Redesigning a minibinder against a Bacteroidota acylphosphatase

The target was an acylphosphatase from Bacteroidota, with this sequence: MHSLKNVRHHLKENKLRSVRIIVTGKVQGVFFRKYTLMKANETGVQGFVKNLPDGKVHIEITGNENAVNNFIAWCYTGSPNAVVEKVEVLEMEPVIFRNFEIHY

The starting binder was: QEEKISAKELMKRLRRKIKEVGEREGESLRLALMDAADQVQNIALERGGGNPKKEFTKEELREIGEEALEDMKDIKEEEREIFRKVLEKALKEQ

Co-folded model of the target and the binder:
């Protein structure tokens, strides 16, 4: 069972938290995804970010509690030219991501 | 011949061509070009009153492309020029 090996790894790294984040506002065409990657590397979360066709930004991340909280807090500011109007955070069942990716 | 295409069809062409550029030139360039393409889609949707089936002439899409690039304060001048070339190729496809 592959999940047993992942549970041992999870316990060693302190509890992991996974969230889906939807960012609404002037958040496309302002390099939001570029700055999201930079913030992910800074906080140590793994996951992905993508632009949605309706103009929103969709993010999924996994990290320790502090890393996830710091990342979420940054989403309310976003990239320098972004105007963030709403940040929706939904808890997810734990998911392991290998790295942080920008999806297109 | 004045051919019209939808923003959806243009975006399909742009994503494909920008992916090819990224494979040759690097992910930083791909990200900038995709950001510009997404802005084109956003402007086209706005001009079409939210109608995703709205079709545009090639000239209208060039104008939308320039508006998208003007709105992007952080894009580098060389990236703007590359996007213009990619946009032209996407408009001339077929």
């Amino acid at each position: 069972m592959h999940s047993l090996k992942n549970v041992r790894h999870h316990l060693k790294e302190n509890k992991l938290r996974s969230v889906r984040i939807i960012v609404t506002g002037k958040v496309q065409g302002v390099f939001f995804r570029k700055y999201t990657l930079m913030k992910a590397n800074e906080t140590g979360v793994q996951g992905f970010v993508k632009n949605l066709p309706d103009g929103k930004v969709h993010i999924e991340i996994t990290g320790n509690e502090n890393a996830v909280n710091n990342f979420i807090a940054w989403c309310y500011t976003g990239s320098p030219n972004a105007v963030v109007e709403k940040v929706e955070v939904l808890e997810m069942e734990p998911v392991i991501f290998r790295n942080f990716e920008i999806h297109y | 011949q004045e051919e019209k295409i939808s923003a959806k069809e243009l975006m399909k062409r742009l994503r494909r061509k920008i992916k090819e550029v990224g494979e040759r030139e690097g992910e930083s360039l791909r990200l900038a070009l995709m950001d510009a393409a997404d802005q084109v889609q956003n402007i086209a949707l706005e001009r079409g009153g939210g109608n995703p089936k709205k079709e545009f002439t090639k000239e209208e899409l060039r104008e939308i492309g320039e508006e998208a690039l003007e709105d992007m304060k952080d894009i580098k001048e060389e990236e703007r020029e590359i996007f213009r070339k990619v946009l032209e190729k996407a408009l001339k496809e077929q």

All structures and outcomes described here were predicted by computation, and none was measured in an experiment.

The first step made the substitution M34Y, and the variant's affinity was estimated to be close to that of the starting design. Met34, on the binder's second helix, had packed against the target's Tyr104, and tyrosine did likewise. Elsewhere, the binder's Asn42 and Asp74 gained hydrogen bonds to the target's Gln28 backbone and Tyr35, respectively, while its Asp35 lost one to the target's Val30 backbone. The position seemed to accept either bulky side chain. The starting design remained the current lead.

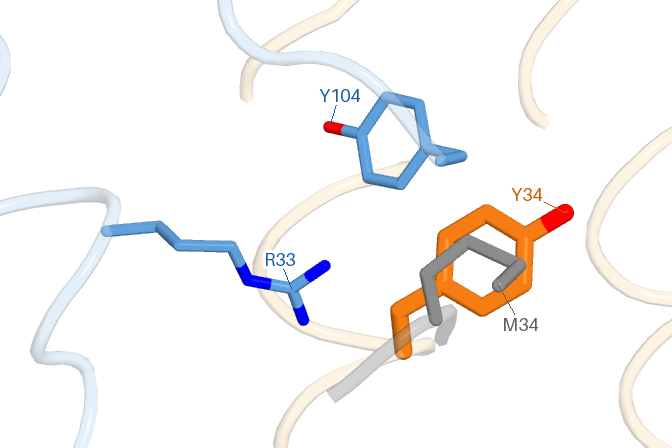
M34Y beside the target's Arg33 and Tyr104, with the old side chain gray, the new one orange and target residues blue. Each close-up shows one of several predicted models, with close polar atoms joined by dashes; a bond that most other predictions lack is treated as absent in the text.

Step 2 assessed D38N, which was predicted to bind far less strongly than the current lead. The binder's Asp38, also on the second helix, had formed a salt bridge with the target's Arg33 and a hydrogen bond with its Asn51. The variant could not be placed reliably on the target. Asparagine has nearly the shape of aspartate and can still hydrogen-bond, so the missing negative charge was the likely cause.

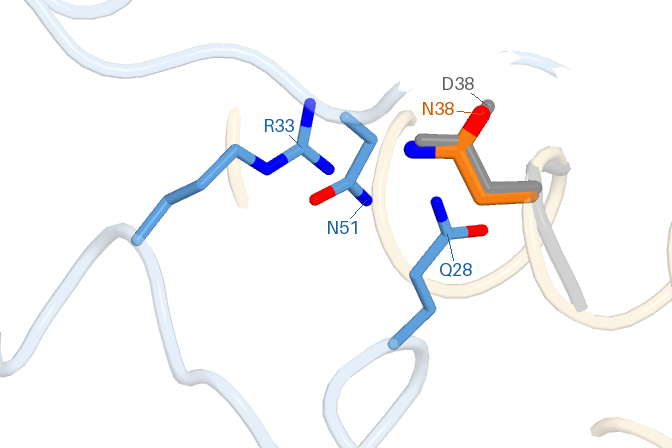
D38N overlaid on the lead's pose, near the target's Gln28, Arg33 and Asn51.

Step 3 examined E27D with D38E, and the computed result was a large loss. The binder's Glu27 had hydrogen-bonded to the target's Tyr104 from the second helix, while Asp38 had engaged the target's Arg33 and Asn51. No dependable complex emerged. Both substitutions preserved charge but altered reach, one shorter and one longer, suggesting that at least one acid needed precise placement.

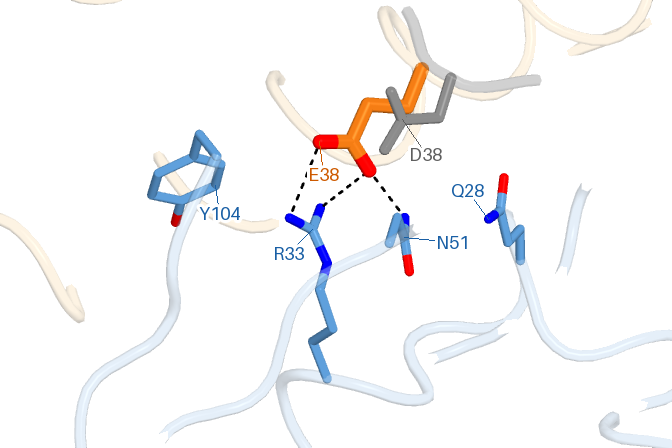
D38E near the target's Gln28, Arg33, Asn51 and Tyr104.

For R30Y, in step 4, the prediction was sharply reduced binding. The binder's Arg30 had lain against the target's Tyr104, and with tyrosine in its place the binding mode became uncertain. Arginine's long, flexible side chain can settle along an aromatic ring, and a rigid ring held near the helix may have been unable to do so.

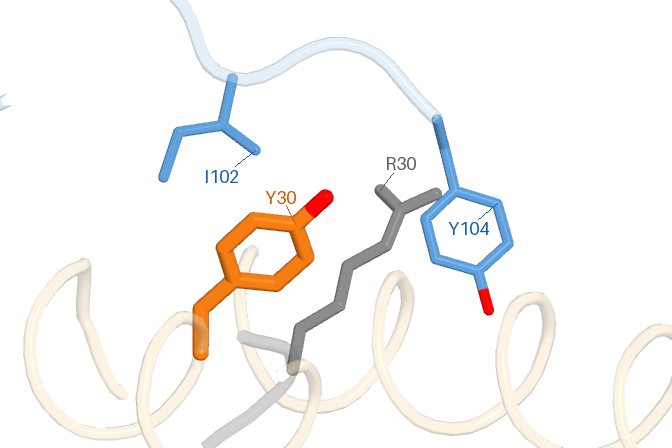
R30Y beside the target's Ile102 and Tyr104.

Step 5 combined D35R and M72A, and the computed outcome was strongly negative for binding. The binder's Asp35 had packed on the target's Gly29, hydrogen-bonded to the backbone of its Val30 and Phe31, and formed a salt bridge with its Arg33. Met72, in a binder loop, had rested on that same Phe31. The variant had no convincing fit. Arginine would bring positive charge to a site suited to an anion, and alanine would remove hydrophobic cover, so either could have been responsible.

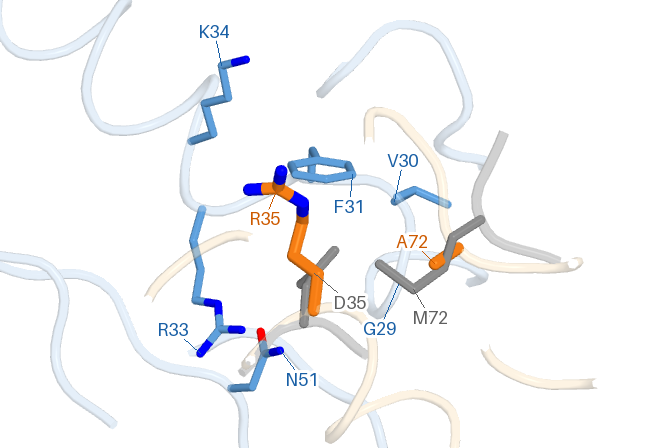
D35R and M72A overlaid on the lead's pose, with the target's Gly29, Val30, Phe31 and Arg33.

In step 6, R30E with N42D was predicted to be much weaker than the current lead. The binder's Arg30 had packed on the target's Tyr104, and Asn42, farther along the same helix, had hydrogen-bonded to the target's Gln28. The variant's position on the target was unresolved. Glutamate offers less surface to a ring than arginine, and aspartate lacks asparagine's donor group, but their effects could not be separated.

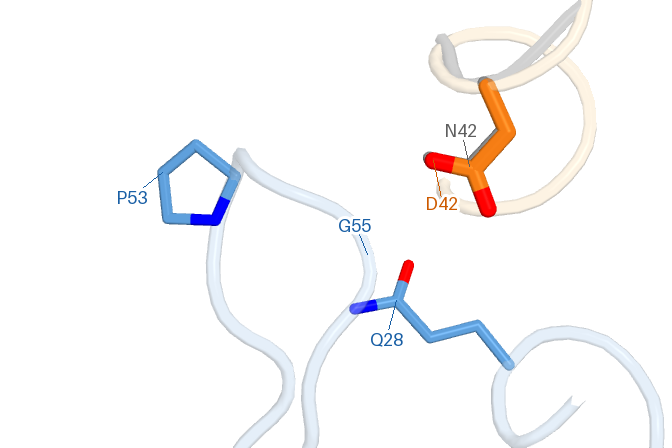
N42D overlaid on the lead's pose, near the target's Gln28, Pro53 and Gly55.

Step 7 introduced D71E and D74E, and affinity was estimated to be far higher than that of the current lead. Position 71, on the binder's third helix, made no persistent target contact with either acid. In the following loop, Asp74 had packed on the target's Phe31 and hydrogen-bonded to its Asn81. Glu74 kept the Phe31 contact but instead packed against and hydrogen-bonded to the target's Tyr35. The binder's Leu31 meanwhile lost contact with the target's Tyr104. Glutamate's extra reach toward Tyr35 offered a plausible explanation, although neither substitution was tested alone. Both were carried forward in the new lead.

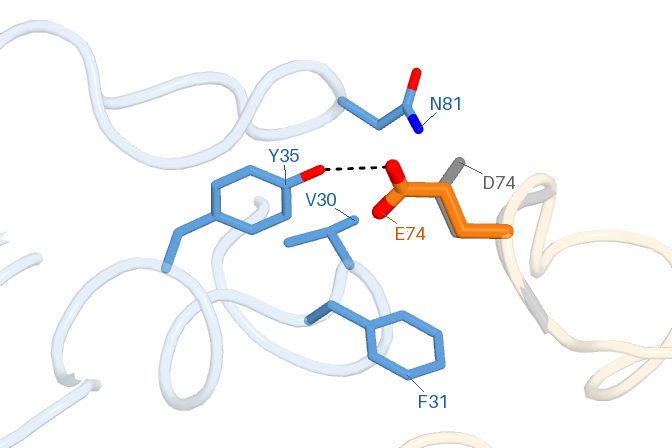
D74E among the target's Val30, Phe31, Tyr35 and Asn81.

Step 8 assessed L31W with Q39T, both on the second helix, and this variant was expected to bind far less strongly than the current lead. The binder's Leu31 had fitted against the target's Arg33, Lys34 and Ile102. Tryptophan kept the latter two, but exchanged Arg33 for the target's Leu37. The binder's Gln39 had packed on the target's Gly29, which threonine only grazed. The large indole may have fitted poorly, though the pairing left the cause open.

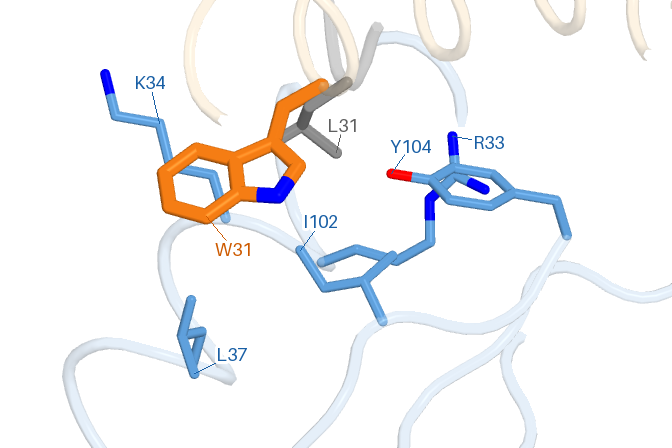
L31W among the target's Arg33, Lys34, Leu37, Ile102 and Tyr104.

Step 9 examined I75M, with a large predicted loss as the result. Isoleucine and methionine at this binder loop position both packed on the target's Phe31. The binder's Leu31 regained the target's Tyr104, while its Lys73 lost contact with the target's Asn81. These small shifts did not explain so large a drop, though a branched, less flexible side chain may have held the loop better.

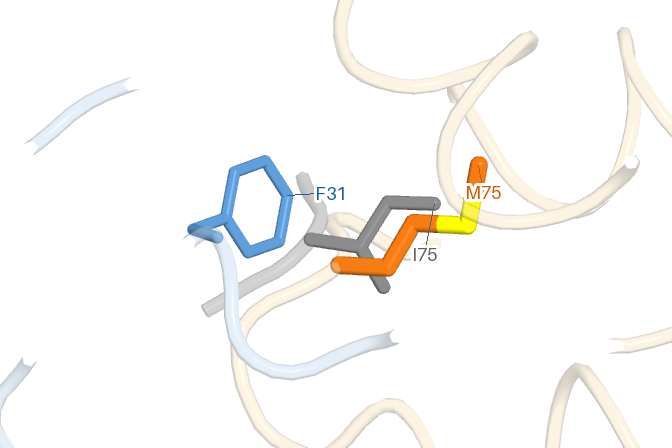
I75M beside the target's Phe31.

For R30M with Q39T, in step 10, the prediction was enhanced binding. The binder's Met30 packed on the target's Tyr104 as arginine had, consistent with a long, flexible chain suiting that spot. Its Thr39 only skimmed the target's Gly29, where glutamine had packed, and its Leu31 recovered contact with Tyr104. The contacts did not reveal which substitution helped. Both entered the current lead.

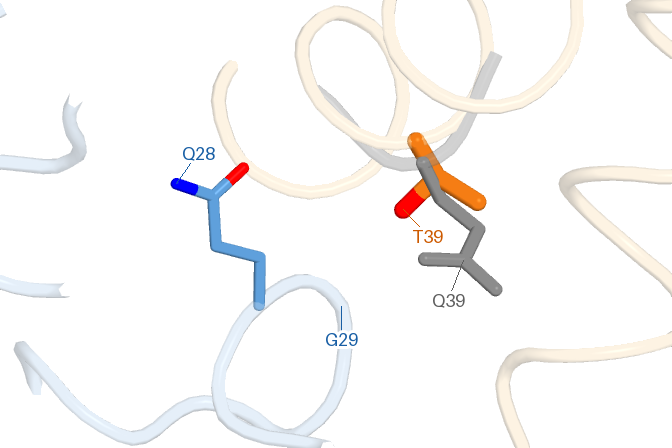
Q39T beside the target's Gln28 and Gly29.

Step 11 paired D35V with K73R, and the computed outcome was heavily unfavorable for binding. The binder's Asp35 had engaged the target's Arg33 and the backbone of its Val30 and Phe31, whereas the binder's loop residue Lys73 had only brushed the target's Asn81. No reliable arrangement was found for the variant. Valine can supply neither the salt bridge nor the side-chain hydrogen bonds, which made it the likelier cause, although it was not isolated.

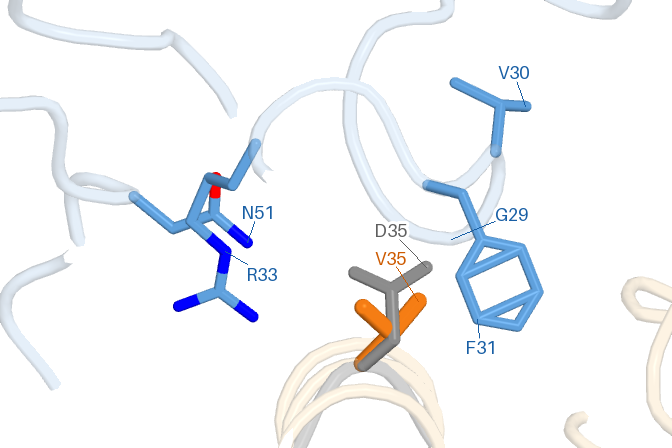
D35V overlaid on the lead's pose, near the target's Gly29, Val30, Phe31 and Arg33.

In step 12, N42L with E74K was predicted to be far weaker than the current lead. The binder's Asn42 had hydrogen-bonded to the target's Gln28. In this lead, the binder's Glu74 formed a salt bridge with the target's Lys34, besides contacting its Phe31 and Tyr35. The variant lacked a well-defined binding mode. Leucine could not keep the hydrogen bond, and lysine would face a like charge, so both were plausible liabilities.

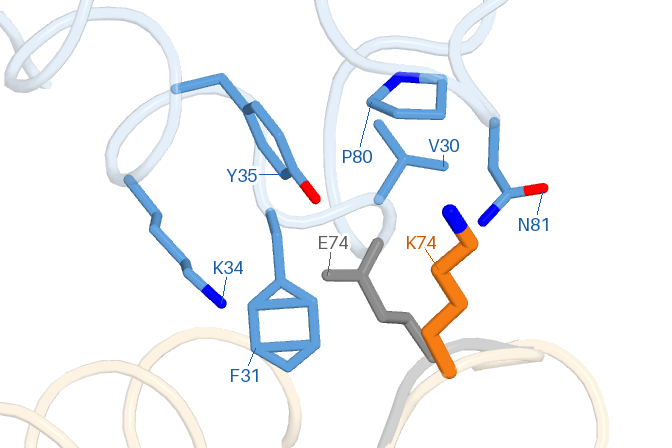
E74K overlaid on the lead's pose, near the target's Phe31, Lys34, Tyr35 and Asn81.

Step 13 made L31H and I75L, and the estimated affinity was far below that of the current lead. The binder's Leu31 had packed on the target's Arg33, Lys34, Ile102 and Tyr104. Histidine kept Ile102 and Tyr104, even hydrogen-bonding to the latter, but lost Arg33 and Lys34. The binder's Leu75 packed on the target's Phe31, which Ile75 had touched only lightly in this lead. New contacts thus did not guarantee a better design. A polar ring may have suited the site less well than leucine, but I75L could also have contributed.

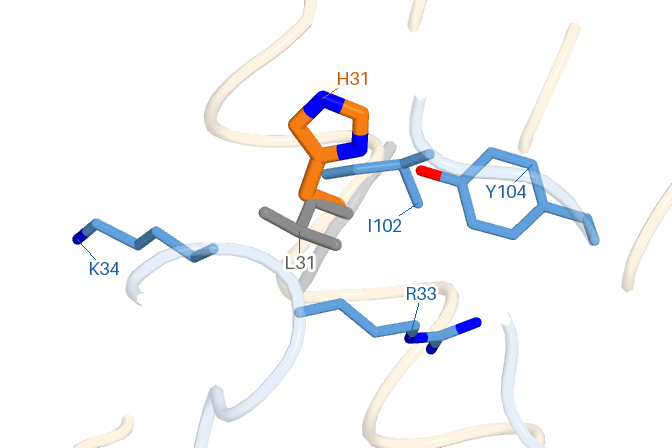
L31H among the target's Arg33, Lys34, Ile102 and Tyr104.

Step 14 assessed A32L with M72L, and the variant was modelled as binding much less strongly. Ala32, on the binder's second helix, had packed on the target's Phe31, and the binder's Met72 had contacted the target's Gly29 and Phe31. The resulting complex was too uncertain to interpret. Extra bulk at position 32 or branching at position 72 could have crowded the Phe31 ring, even though both replacements were hydrophobic.

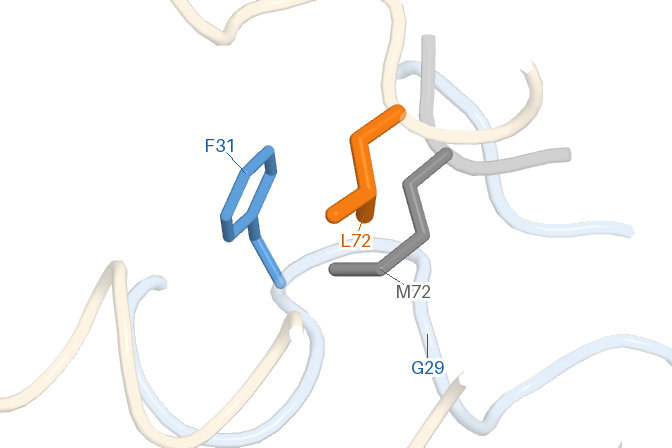
M72L beside the target's Gly29 and Phe31.

Step 15 examined E74W alone, and the result was a steep predicted loss. The binder's Glu74 had combined packing on the target's Phe31 and Tyr35 with a hydrogen bond to Tyr35 and a salt bridge to the target's Lys34. The tryptophan variant found no credible placement. Despite its aromatic neighbors, this position appeared to need a slender, acidic side chain more than another ring.

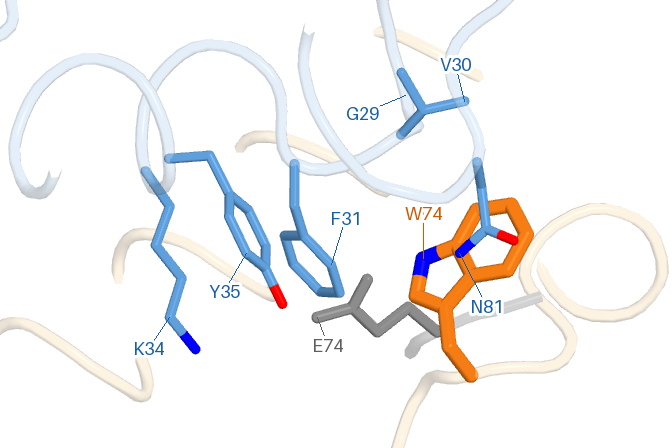
E74W among the target's Phe31, Lys34, Tyr35 and Asn81.

For D38N with E74W, in step 16, the prediction was greatly reduced binding. The pair removed the binder charges that had met the target's Arg33 and Lys34, and no trustworthy complex was obtained. Each substitution had already caused a large predicted loss alone, and neither rescued the other.

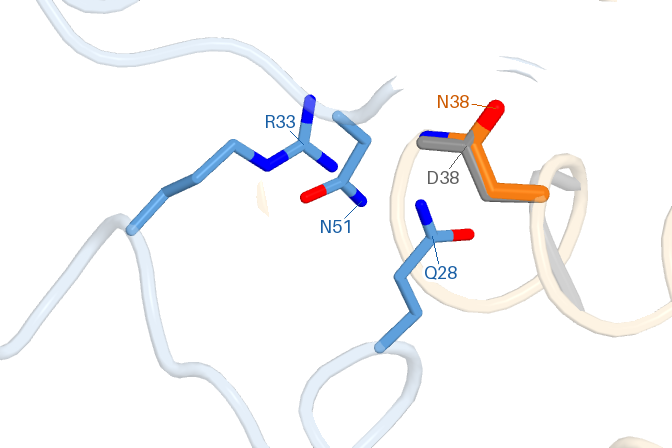
D38N overlaid on the lead's pose, with the target's Gln28, Arg33 and Asn51.

Step 17 made the reversion M30R, and the computed outcome was positive for binding. The binder's Arg30 packed on the target's Tyr104 as methionine had, while its Leu31 lost contact with that residue. The contacts alone did not explain the gain, but arginine can add a cation–π attraction to an aromatic ring, which methionine cannot. This variant became the current lead. It differed from the step 7 design only by Q39T, so threonine had apparently supplied the gain in step 10, despite making little contact. By inference, L31W had probably caused the loss in step 8.

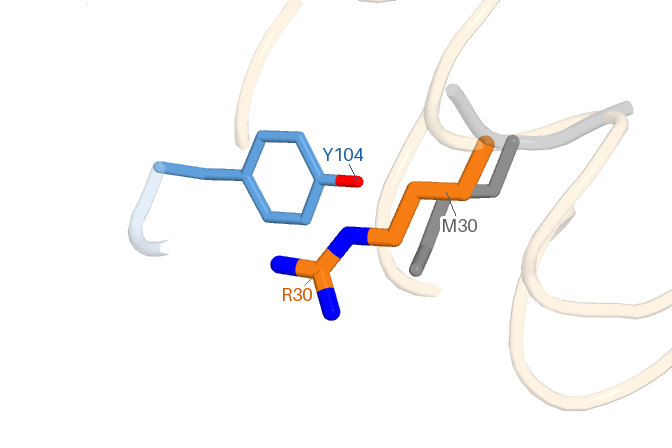
M30R beside the target's Tyr104.

In step 18, R15L with M72F was predicted to be much weaker than the current lead. Arg15, on the binder's first helix, had made only glancing contact with the target's Tyr104, while the binder's Met72 had packed on the target's Phe31. The variant could not be positioned with confidence. A rigid phenyl ring may have fitted less readily than methionine, though an effect of R15L could not be excluded.

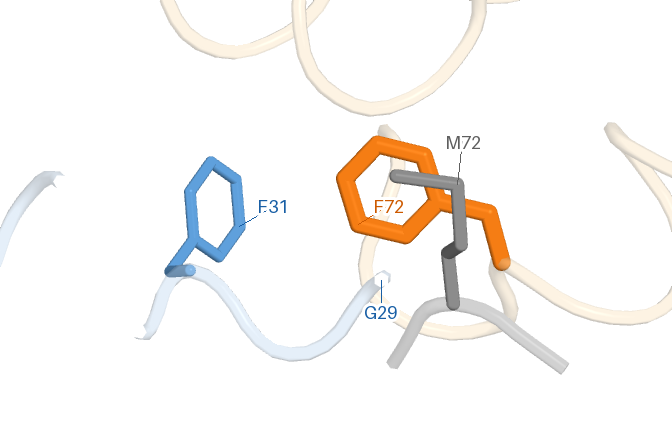
M72F beside the target's Gly29 and Phe31.

The best design overall came from step 17 and carried Q39T, D71E and D74E. It was predicted to bind far better than the start, with a confidently modelled interface in which the binder's Glu71 also formed a salt bridge with the target's Lys26. Its sequence was: QEEKISAKELMKRLRRKIKEVGEREGESLRLALMDAADTVQNIALERGGGNPKKEFTKEELREIGEEALEEMKEIKEEEREIFRKVLEKALKEQ

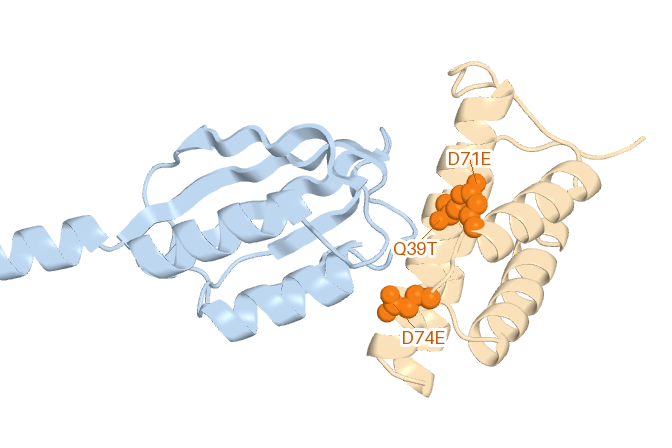
The final complex, with the target pale blue, the binder pale orange and side chains that differ from the start as orange spheres.

The predictions favored well-placed acids on the binder: Asp35 against the target's Arg33 and the backbone of its Val30 and Phe31, Asp38 against its Arg33 and Asn51, and Glu74 against its Lys34 and Tyr35. Glu71, facing the target's Lys26, may have added support. The evidence was most direct at positions 38 and 74, where single substitutions removing the acid were very costly.

They also favored closely fitted nonpolar packing, with the binder's Ala32, Met72 and Ile75 around the target's Phe31, and its Leu31 against the target's Lys34 and Ile102. Beside the target's Tyr104, binder position 30 preferred arginine to methionine, position 34 accepted methionine or tyrosine, and Glu27 supplied a hydrogen bond. At the other end of that helix, the binder's Asn42 hydrogen-bonded to the target's Gln28, and threonine was preferred at position 39 for reasons the contacts did not show.

The predictions argued against neutralizing or reversing the interface acids, putting large rings at binder positions 30, 31 or 74, and treating hydrophobic side chains around the target's Phe31 as interchangeable, although several of these warnings rested on paired substitutions.